# Reading a minibinder interface on HypA

The surface covered by this binder runs from the N-terminal helix of the target, along a strand near its C-terminus, to a loop bearing two aromatic side chains. The target is the bacterial hydrogenase maturation factor HypA, and the binder has 64 residues, arranged as two helices with a short N-terminal extension. All structures and binding effects described here come from computation, with nothing measured at the bench.

Target sequence: MSIAVNIIDILKGEMEKHDAARLKGVKLKIGELTAIEPESLRFCFEALTEGTNMEGAALTIEEISLKGKCLTCNTTFKLDRYFTTLCPRCGGKPGNLISGRELDIESMEIE

Starting binder: GRTPDFEAISRELNEIRARVFDEMRRVFDNNPGLSPEERRRIFEVYHRIFMREANEALRRARAA

In silico complex, binder last:
Amino acid sequence: MSIAVNIIDILKGEMEKHDAARLKGVKLKIGELTAIEPESLRFCFEALTEGTNMEGAALTIEEISLKGKCLTCNTTFKLDRYFTTLCPRCGGKPGNLISGRELDIESMEIE
Amino acid sequence: GRTPDFEAISRELNEIRARVFDEMRRVFDNNPGLSPEERRRIFEVYHRIFMREANEALRRARAA
């Protein structure tokens, strides 16, 4: 998974900048709209870090639901990736996204 | 701890996603009769565009 490789390369670079001996943990925020499967990302992370100073790091993935606000009545409700869900209150179309677009490296912990 | 570099790349990735899906929303709005299967296929096209741009942004951040 190219995203996993690129994230790891960024973390590696940050460890080098700080002369870190070991990666203890990393927190990621992953929005549902990214279509990134957390278990797939975790598997790739573990495989790519094996035998490195990142091996054994705690990978915390916060999944963020895709939510929007109804154009008609402003009710906040969960959306699907294909934007087929209508407002459960009034049947109106979803408007602005409140959340679900995240792809963040929130923090890392090093030694 | 998170650094300013993480904030900037995370913000750039989110902005790429927003632009890509604004375009997809316009396609859906202009074609209201699309079936669920057609919407899924269109999503997959835009998701590939997002992933390409996201990986390019991450590579640039690595090189900096």
């Amino acid at each position: 998974m190219s995203i996993a490789v690129n994230i790891i390369d960024i973390l590696k670079g940050e460890m080098e900048k700080h002369d870190a001996a070991r990666l203890k943990g990393v927190k990621l925020k992953i929005g549902e709209l990214t279509a990134i499967e957390p278990e797939s990302l975790r598997f790739c992370f573990e495989a790519l870090t094996e035998g490195t100073n990142m091996e054994g790091a705690a990978l915390t993935i916060e999944e963020i639901s895709l939510k929007g606000k109804c154009l008609t009545c402003n009710t906040t409700f969960k959306l699907d990736r294909y934007f087929t869900t209508l407002c459960p209150r009034c049947g109106g179309k979803p408007g602005n996204l409140i959340s679900g677009r995240e792809l963040d490296i929130e923090s890392m912990e090093i030694e | 701890g998170r650094t300013p570099d993480f904030e900037a790349i995370s913000r750039e990735l989110n902005e790429i996603r927003a632009r890509v899906f604004d375009e997809m929303r316009r396609v859906f709005d202009n074609n209201p009769g699309l079936s669920p299967e057609e919407r899924r296929r269109i999503f997959e096209v835009y998701h590939r565009i997002f992933m390409r741009e996201a990986n390019e942004a991450l590579r640039r951040a690595r090189a900096a």

Each round makes substitutions in the working design, the best binder so far, and is judged against it.

## The two binder helices and the leading loop

Round 1 changes His47 to Lys and Asn55 to Leu in the second helix. His47 hydrogen-bonds to the backbone of target Thr34 and rests on Ala35, while Asn55 touches target Ser2 and Ile3 and hydrogen-bonds to Asn6. The pair is predicted to be harmful, and the binder can no longer be placed reliably. Lost hydrogen bonds may be responsible, but neither substitution can be blamed alone.

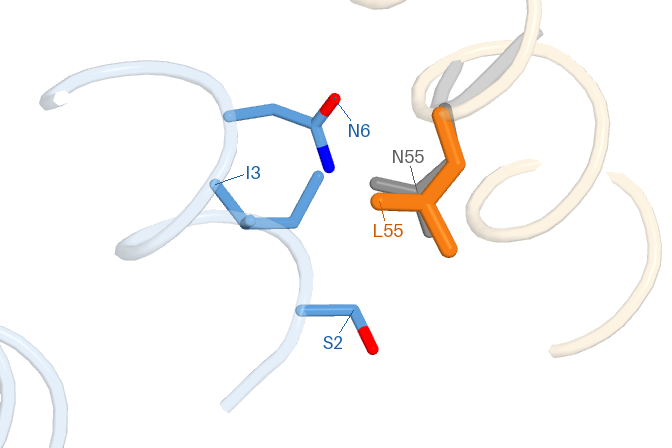
Asn55 to Leu beside target Ser2, Ile3 and Asn6, with the old side chain gray, the new one orange and target residues blue. In every panel, a dashed line is a polar contact in that particular model; the text follows the consensus of the predictions, so the two can differ.

Round 2 changes Asn14 to Leu, at a first-helix position with no lasting target contact. The substitution is predicted to be harmless. Leucine finds no steady partner either, and the working design is unchanged.

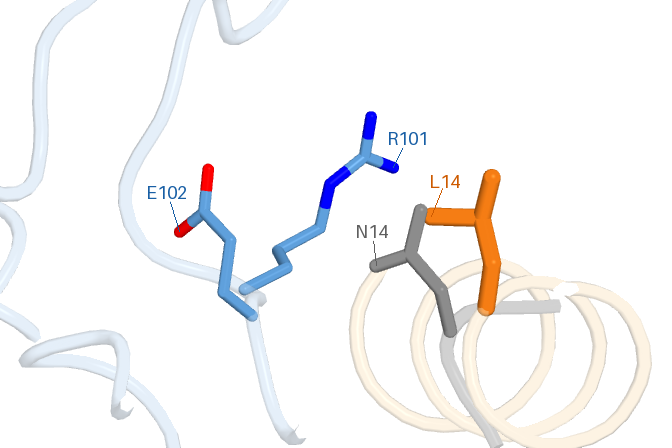
Asn14 to Leu, shown with target Arg101 and Glu102.

Round 3 combines Phe6 to Lys with Arg40 to Ile. Phe6, in the leading loop, lies against target Ile10, Glu14, Ile105 and Met108, and Arg40, in the second helix, leans on target Tyr82. The variant underperforms in silico and has no dependable binding geometry. A charge in the largely nonpolar site around Phe6 could be costly, although the two effects are not separated.

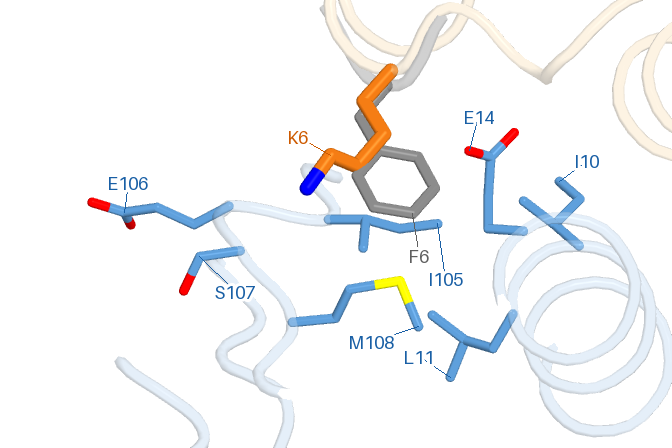
Phe6 to Lys, overlaid on the earlier pose, among target Ile10, Glu14, Ile105 and Met108.

Round 4 changes Leu13 to Gln, where the first helix meets target Leu103. This binder is less likely to bind, by the model, and its placement becomes uncertain. A polar amide is probably a poor substitute in a contact between two leucines.

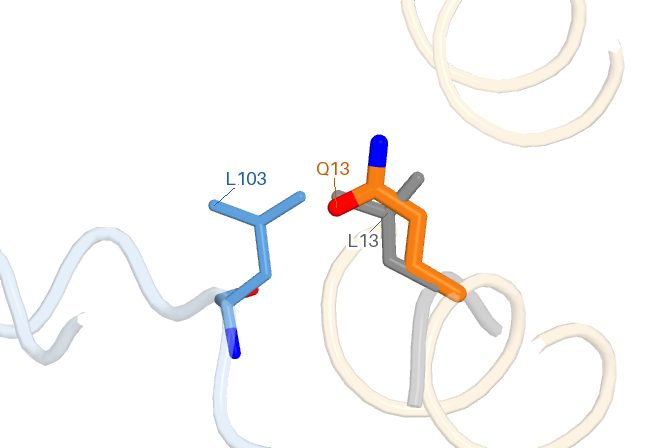
Leu13 to Gln, overlaid on the earlier pose, next to target Leu103.

Round 5 changes Met51 to Pro and Leu58 to Phe in the second helix. Met51 touches target Ile3, and Leu58 touches target Asn6 and Ile10. Together they are predicted to be harmful, with no trustworthy complex to inspect. Proline may distort the helix, or the larger ring may crowd the interface.

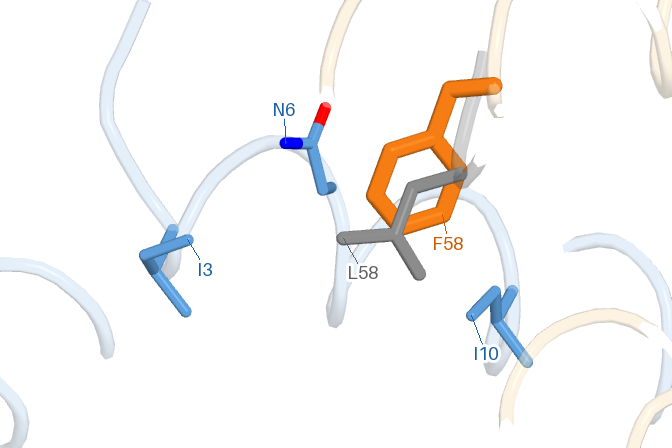
Leu58 to Phe, facing target Ile3, Asn6 and Ile10.

Round 6 changes only Leu58 to Ala, at the same contact with target Asn6 and Ile10. It underperforms in silico, and the model cannot settle on a binding arrangement. Alanine suits helices, so lost side-chain packing is the likelier cause. The starting binder remains the working design.

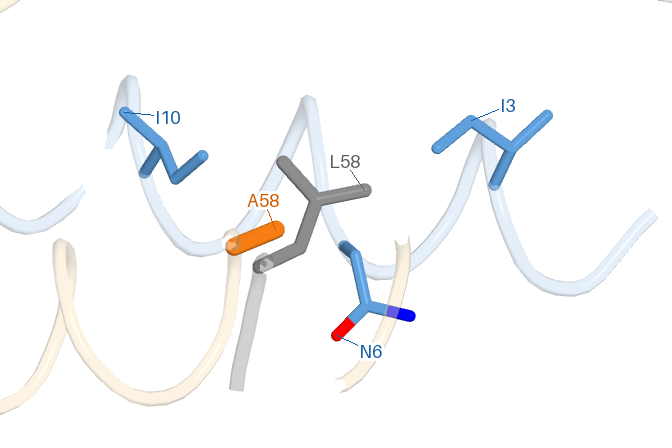
Leu58 to Ala, facing target Ile3, Asn6 and Ile10.

## Along the target's C-terminal strand

Round 7 pairs Pro4 to Met with Asn14 to Leu. Neither original residue keeps a contact with the target. The variant outperforms the working design in silico, and both substitutions are carried forward. Met4 nestles against target His18, Met108 and Ile110 and forms a backbone hydrogen bond with Met108. Binder Arg2 also gains contacts with target His18 and Ile110, while Leu14 still has no steady partner.

Since Leu14 alone makes no difference, the evidence points toward Met4, though it is not tested by itself. Proline lacks a backbone NH, so replacing it plausibly lets the binder's short strand pair with the target's.

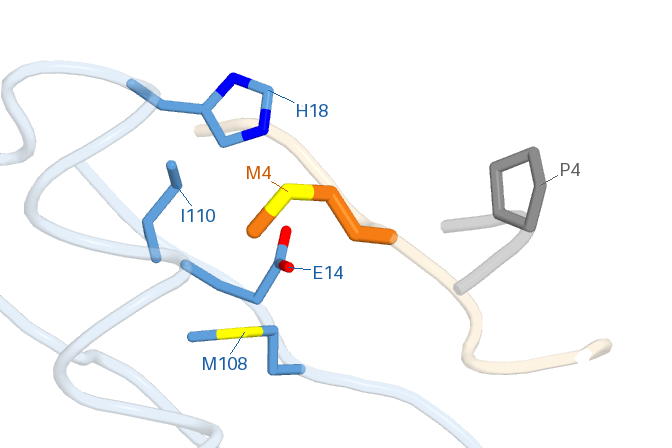
Pro4 to Met, with the old binder overlaid on the new pose, near target Glu14, His18, Met108 and Ile110.

Round 8 changes Arg2 to Val. The arginine hydrogen-bonds to target His18, lies against His18 and Ile110, and pairs with the Ile110 backbone. The variant is about as likely to bind, by the model, and is not adopted. Valine keeps only the backbone bond, which suggests that the side chain matters little here.

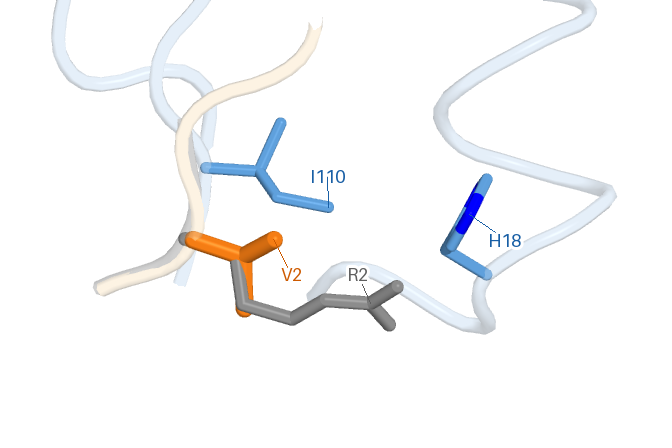
Arg2 to Val beside target His18 and Ile110.

Round 9 changes Ser10 to Asn in the first helix, where serine only grazes target Asp104 and Ile105. The substitution is predicted to be very helpful and joins the working design. Asn10 sits against target Asp104 and hydrogen-bonds to the Ile105 backbone, so its longer side chain seems to bridge a gap that serine cannot. Elsewhere, binder Phe6 reaches target Leu11 and binder Leu58 reaches target Ile3, while binder Phe21 leaves target Arg101.

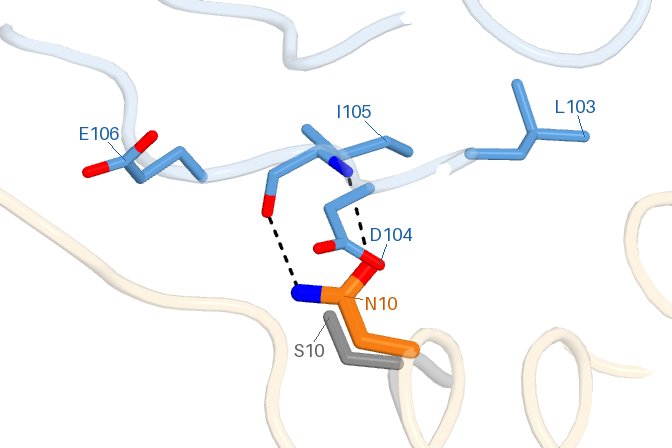
Ser10 to Asn alongside target Leu103, Asp104, Ile105 and Glu106.

## Aromatic contacts at either end

Round 10 changes Phe28 to Leu, where the end of the first helix meets target Tyr82 and Phe83. The change is predicted to be harmless but is not kept. Leucine retains the contact with Phe83, which may be enough. A distant salt bridge between binder Arg62 and target Asp9 also disappears without evident cost.

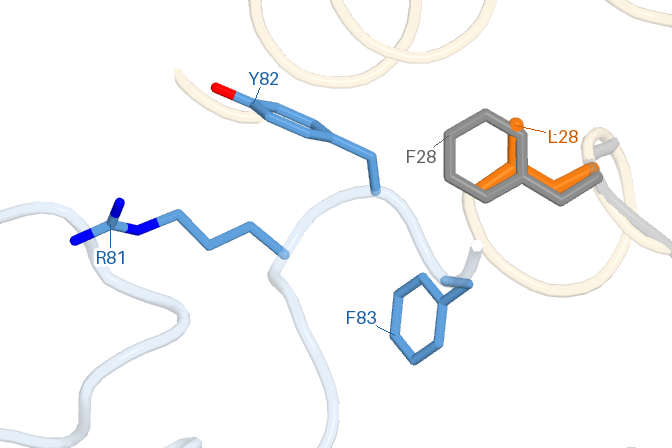
Phe28 to Leu by target Arg81, Tyr82 and Phe83.

Round 11 changes Phe6 to Val. The ring now contacts target Ile10, Leu11, Glu14, Ile105, Ser107 and Met108. The variant is far less likely to bind, by the model. Valine reaches only Ile105, which binder Asn10 now also leans on. Being hydrophobic appears insufficient here, as the side chain probably has to span the space between the target's helix and strand.

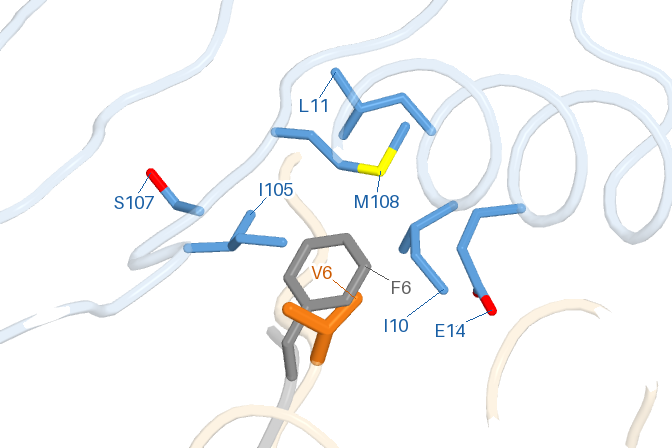
Phe6 to Val among target Ile10, Leu11, Glu14, Ile105, Ser107 and Met108.

## Helix faces against the target's strand and helix

Round 12 changes Arg17 to Ile in the first helix. Arg17 lies along target Arg101, Glu102 and Leu103, hydrogen-bonds to the backbones of Arg101 and Leu103, and forms a salt bridge with Asp104. The variant outperforms the working design in silico by a wide margin and replaces it. Ile17 touches only target Arg101, but binder Leu14 now meets Arg101 too, and binder Phe50 gains target Ile36. Binder Asp22 loses a salt bridge to target Arg101, and binder His47 and Leu58 lose target Ala35 and Ile3, respectively.

The contacts alone do not explain so large a gain. One possibility is that isoleucine removes a positive charge near target Arg101 and offers its aliphatic stem a nonpolar surface.

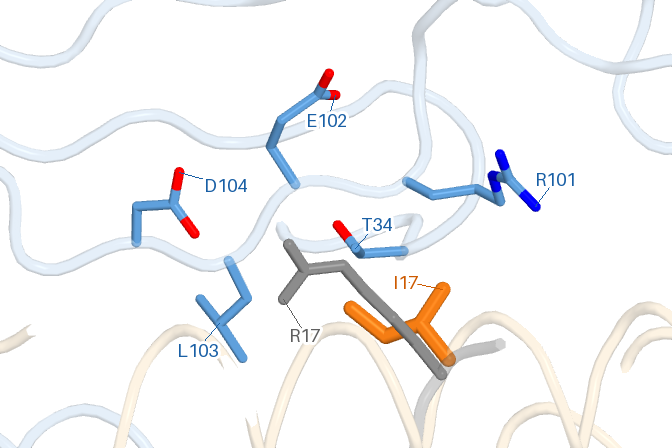
Arg17 to Ile near target Thr34, Arg101, Glu102, Leu103 and Asp104.

Round 13 changes Leu58 to Asn, returning to the contact with target Asn6 and Ile10. This is predicted to be very harmful. Asparagine keeps both neighbors and adds a hydrogen bond to Asn6, but binder Met51 and Asn55 lose some of their contacts, even as the first helix gains others. The new bond probably cannot repay the cost of burying an amide against target Ile10.

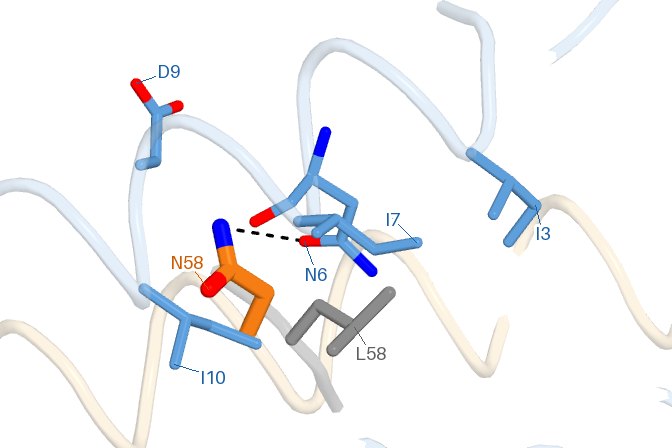
Leu58 to Asn opposite target Ile3, Asn6, Ile7, Asp9 and Ile10.

## The binder's strand and first helix

Round 14 changes Thr3 to Arg in the binder's strand, where threonine just brushes target Met108. The variant performs about equally in silico and is set aside. Arginine adds a hydrogen bond to target Ser107, perhaps too exposed to water to contribute much.

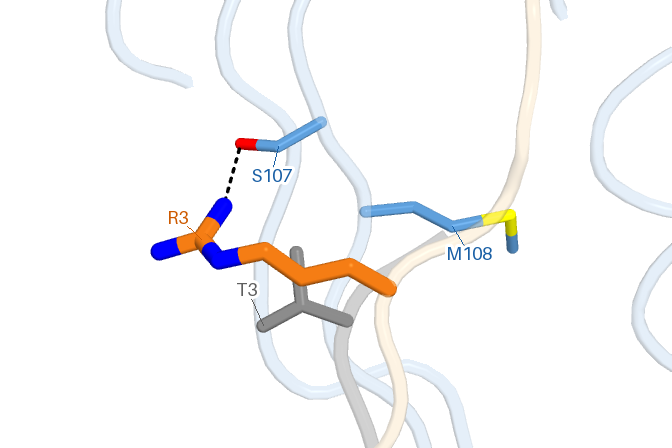
Thr3 to Arg beside target Ser107 and Met108.

Round 15 changes Ile9 to Leu, at a first-helix position lacking any persistent target contact. The swap is predicted to be harmless and is not retained. Leucine only skims target Ile10 and Ile105, apparently too lightly to matter.

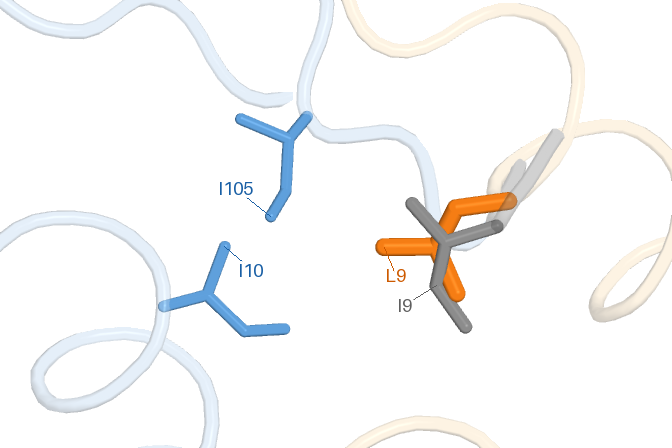
Ile9 to Leu, shown with target Ile10 and Ile105.

Round 16 changes Glu23 to Ala, farther along that helix and also out of steady contact. By the model, binding is about as likely as before, and Glu23 stays. Alanine likewise has no partner on the target.

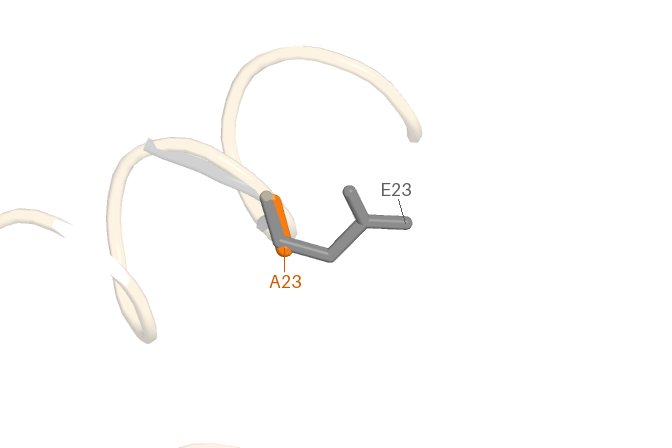
Glu23 to Ala, with no target residue near enough to be drawn.

Round 17 combines Leu13 to Arg with Asp22 to Leu. Leu13 rests on target Leu103, and Asp22 is only just in reach of target Arg101. The variant underperforms severely in silico. Arg13 trades the packing for a hydrogen bond to the Leu103 backbone, and Leu22 has no steady partner. Binder Phe6, Leu14 and Phe50 lose contacts, while Arg25 and His47 gain them. As in round 4, a polar group at position 13 is a plausible cause, although Leu22 may contribute.

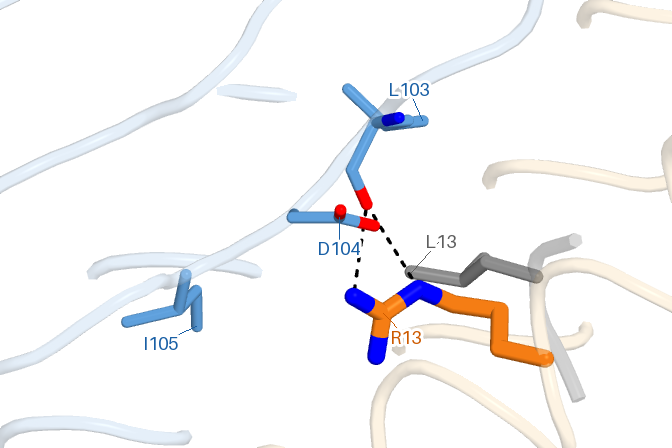
Leu13 to Arg next to target Leu103, Asp104 and Ile105.

Round 18 tries Phe28 to Leu again, now with Ile17 present and the ring still against target Tyr82 and Phe83. It is again predicted to be harmless and is not kept. Leucine holds on to Phe83, and binder Arg39 also stops leaning on target Tyr82, suggesting that some packing on this tyrosine is dispensable.

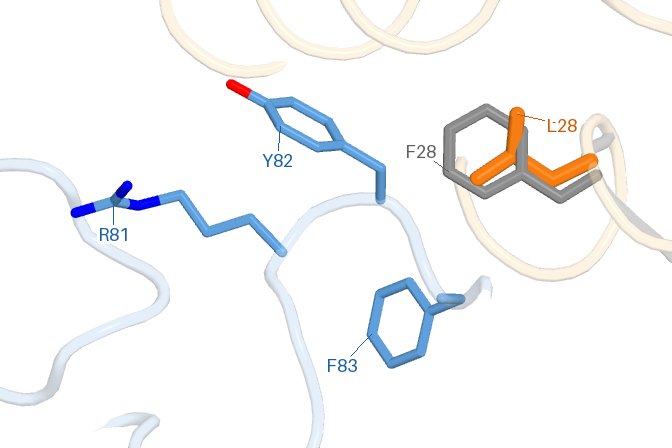
Phe28 to Leu, shown with target Arg81, Tyr82 and Phe83.

## The whole interface

The best design is the one from round 12, carrying Pro4 to Met, Ser10 to Asn, Asn14 to Leu and Arg17 to Ile. By the model, it is far more likely to bind than the starting binder.

Final binder: GRTMDFEAINRELLEIIARVFDEMRRVFDNNPGLSPEERRRIFEVYHRIFMREANEALRRARAA

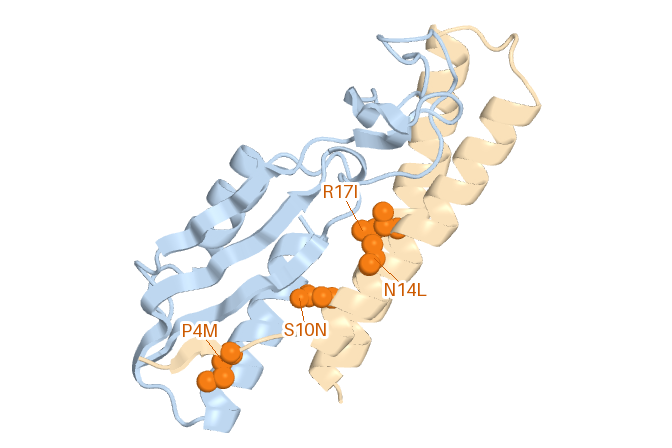
The final complex, with the target pale blue, the binder pale orange and the side chains that differ from the start as orange spheres.

The predictions favor a binder that follows HypA's C-terminal strand, with backbone pairing at binder positions 2 and 4, methionine packing at 4, and an asparagine at 10 that reaches the target backbone. They also favor a large aromatic side chain at 6, leucines at 13 and 58, and isoleucine over arginine at 17, which joins Leu14 against target Arg101. Binder position 28 accepts either phenylalanine or leucine, and positions 2, 3, 9 and 23 tolerate the substitutions tried. Binder Arg40, His47, Met51 and Asn55 also line the interface, but they are changed only in pairs, so their individual importance is unresolved.

The changes to avoid, according to the model, are shrinking the side chain at 6 or 58 and placing polar groups at 13 or 58, and probably at 6. At these nonpolar sites, close packing is expected to be worth more than an added hydrogen bond.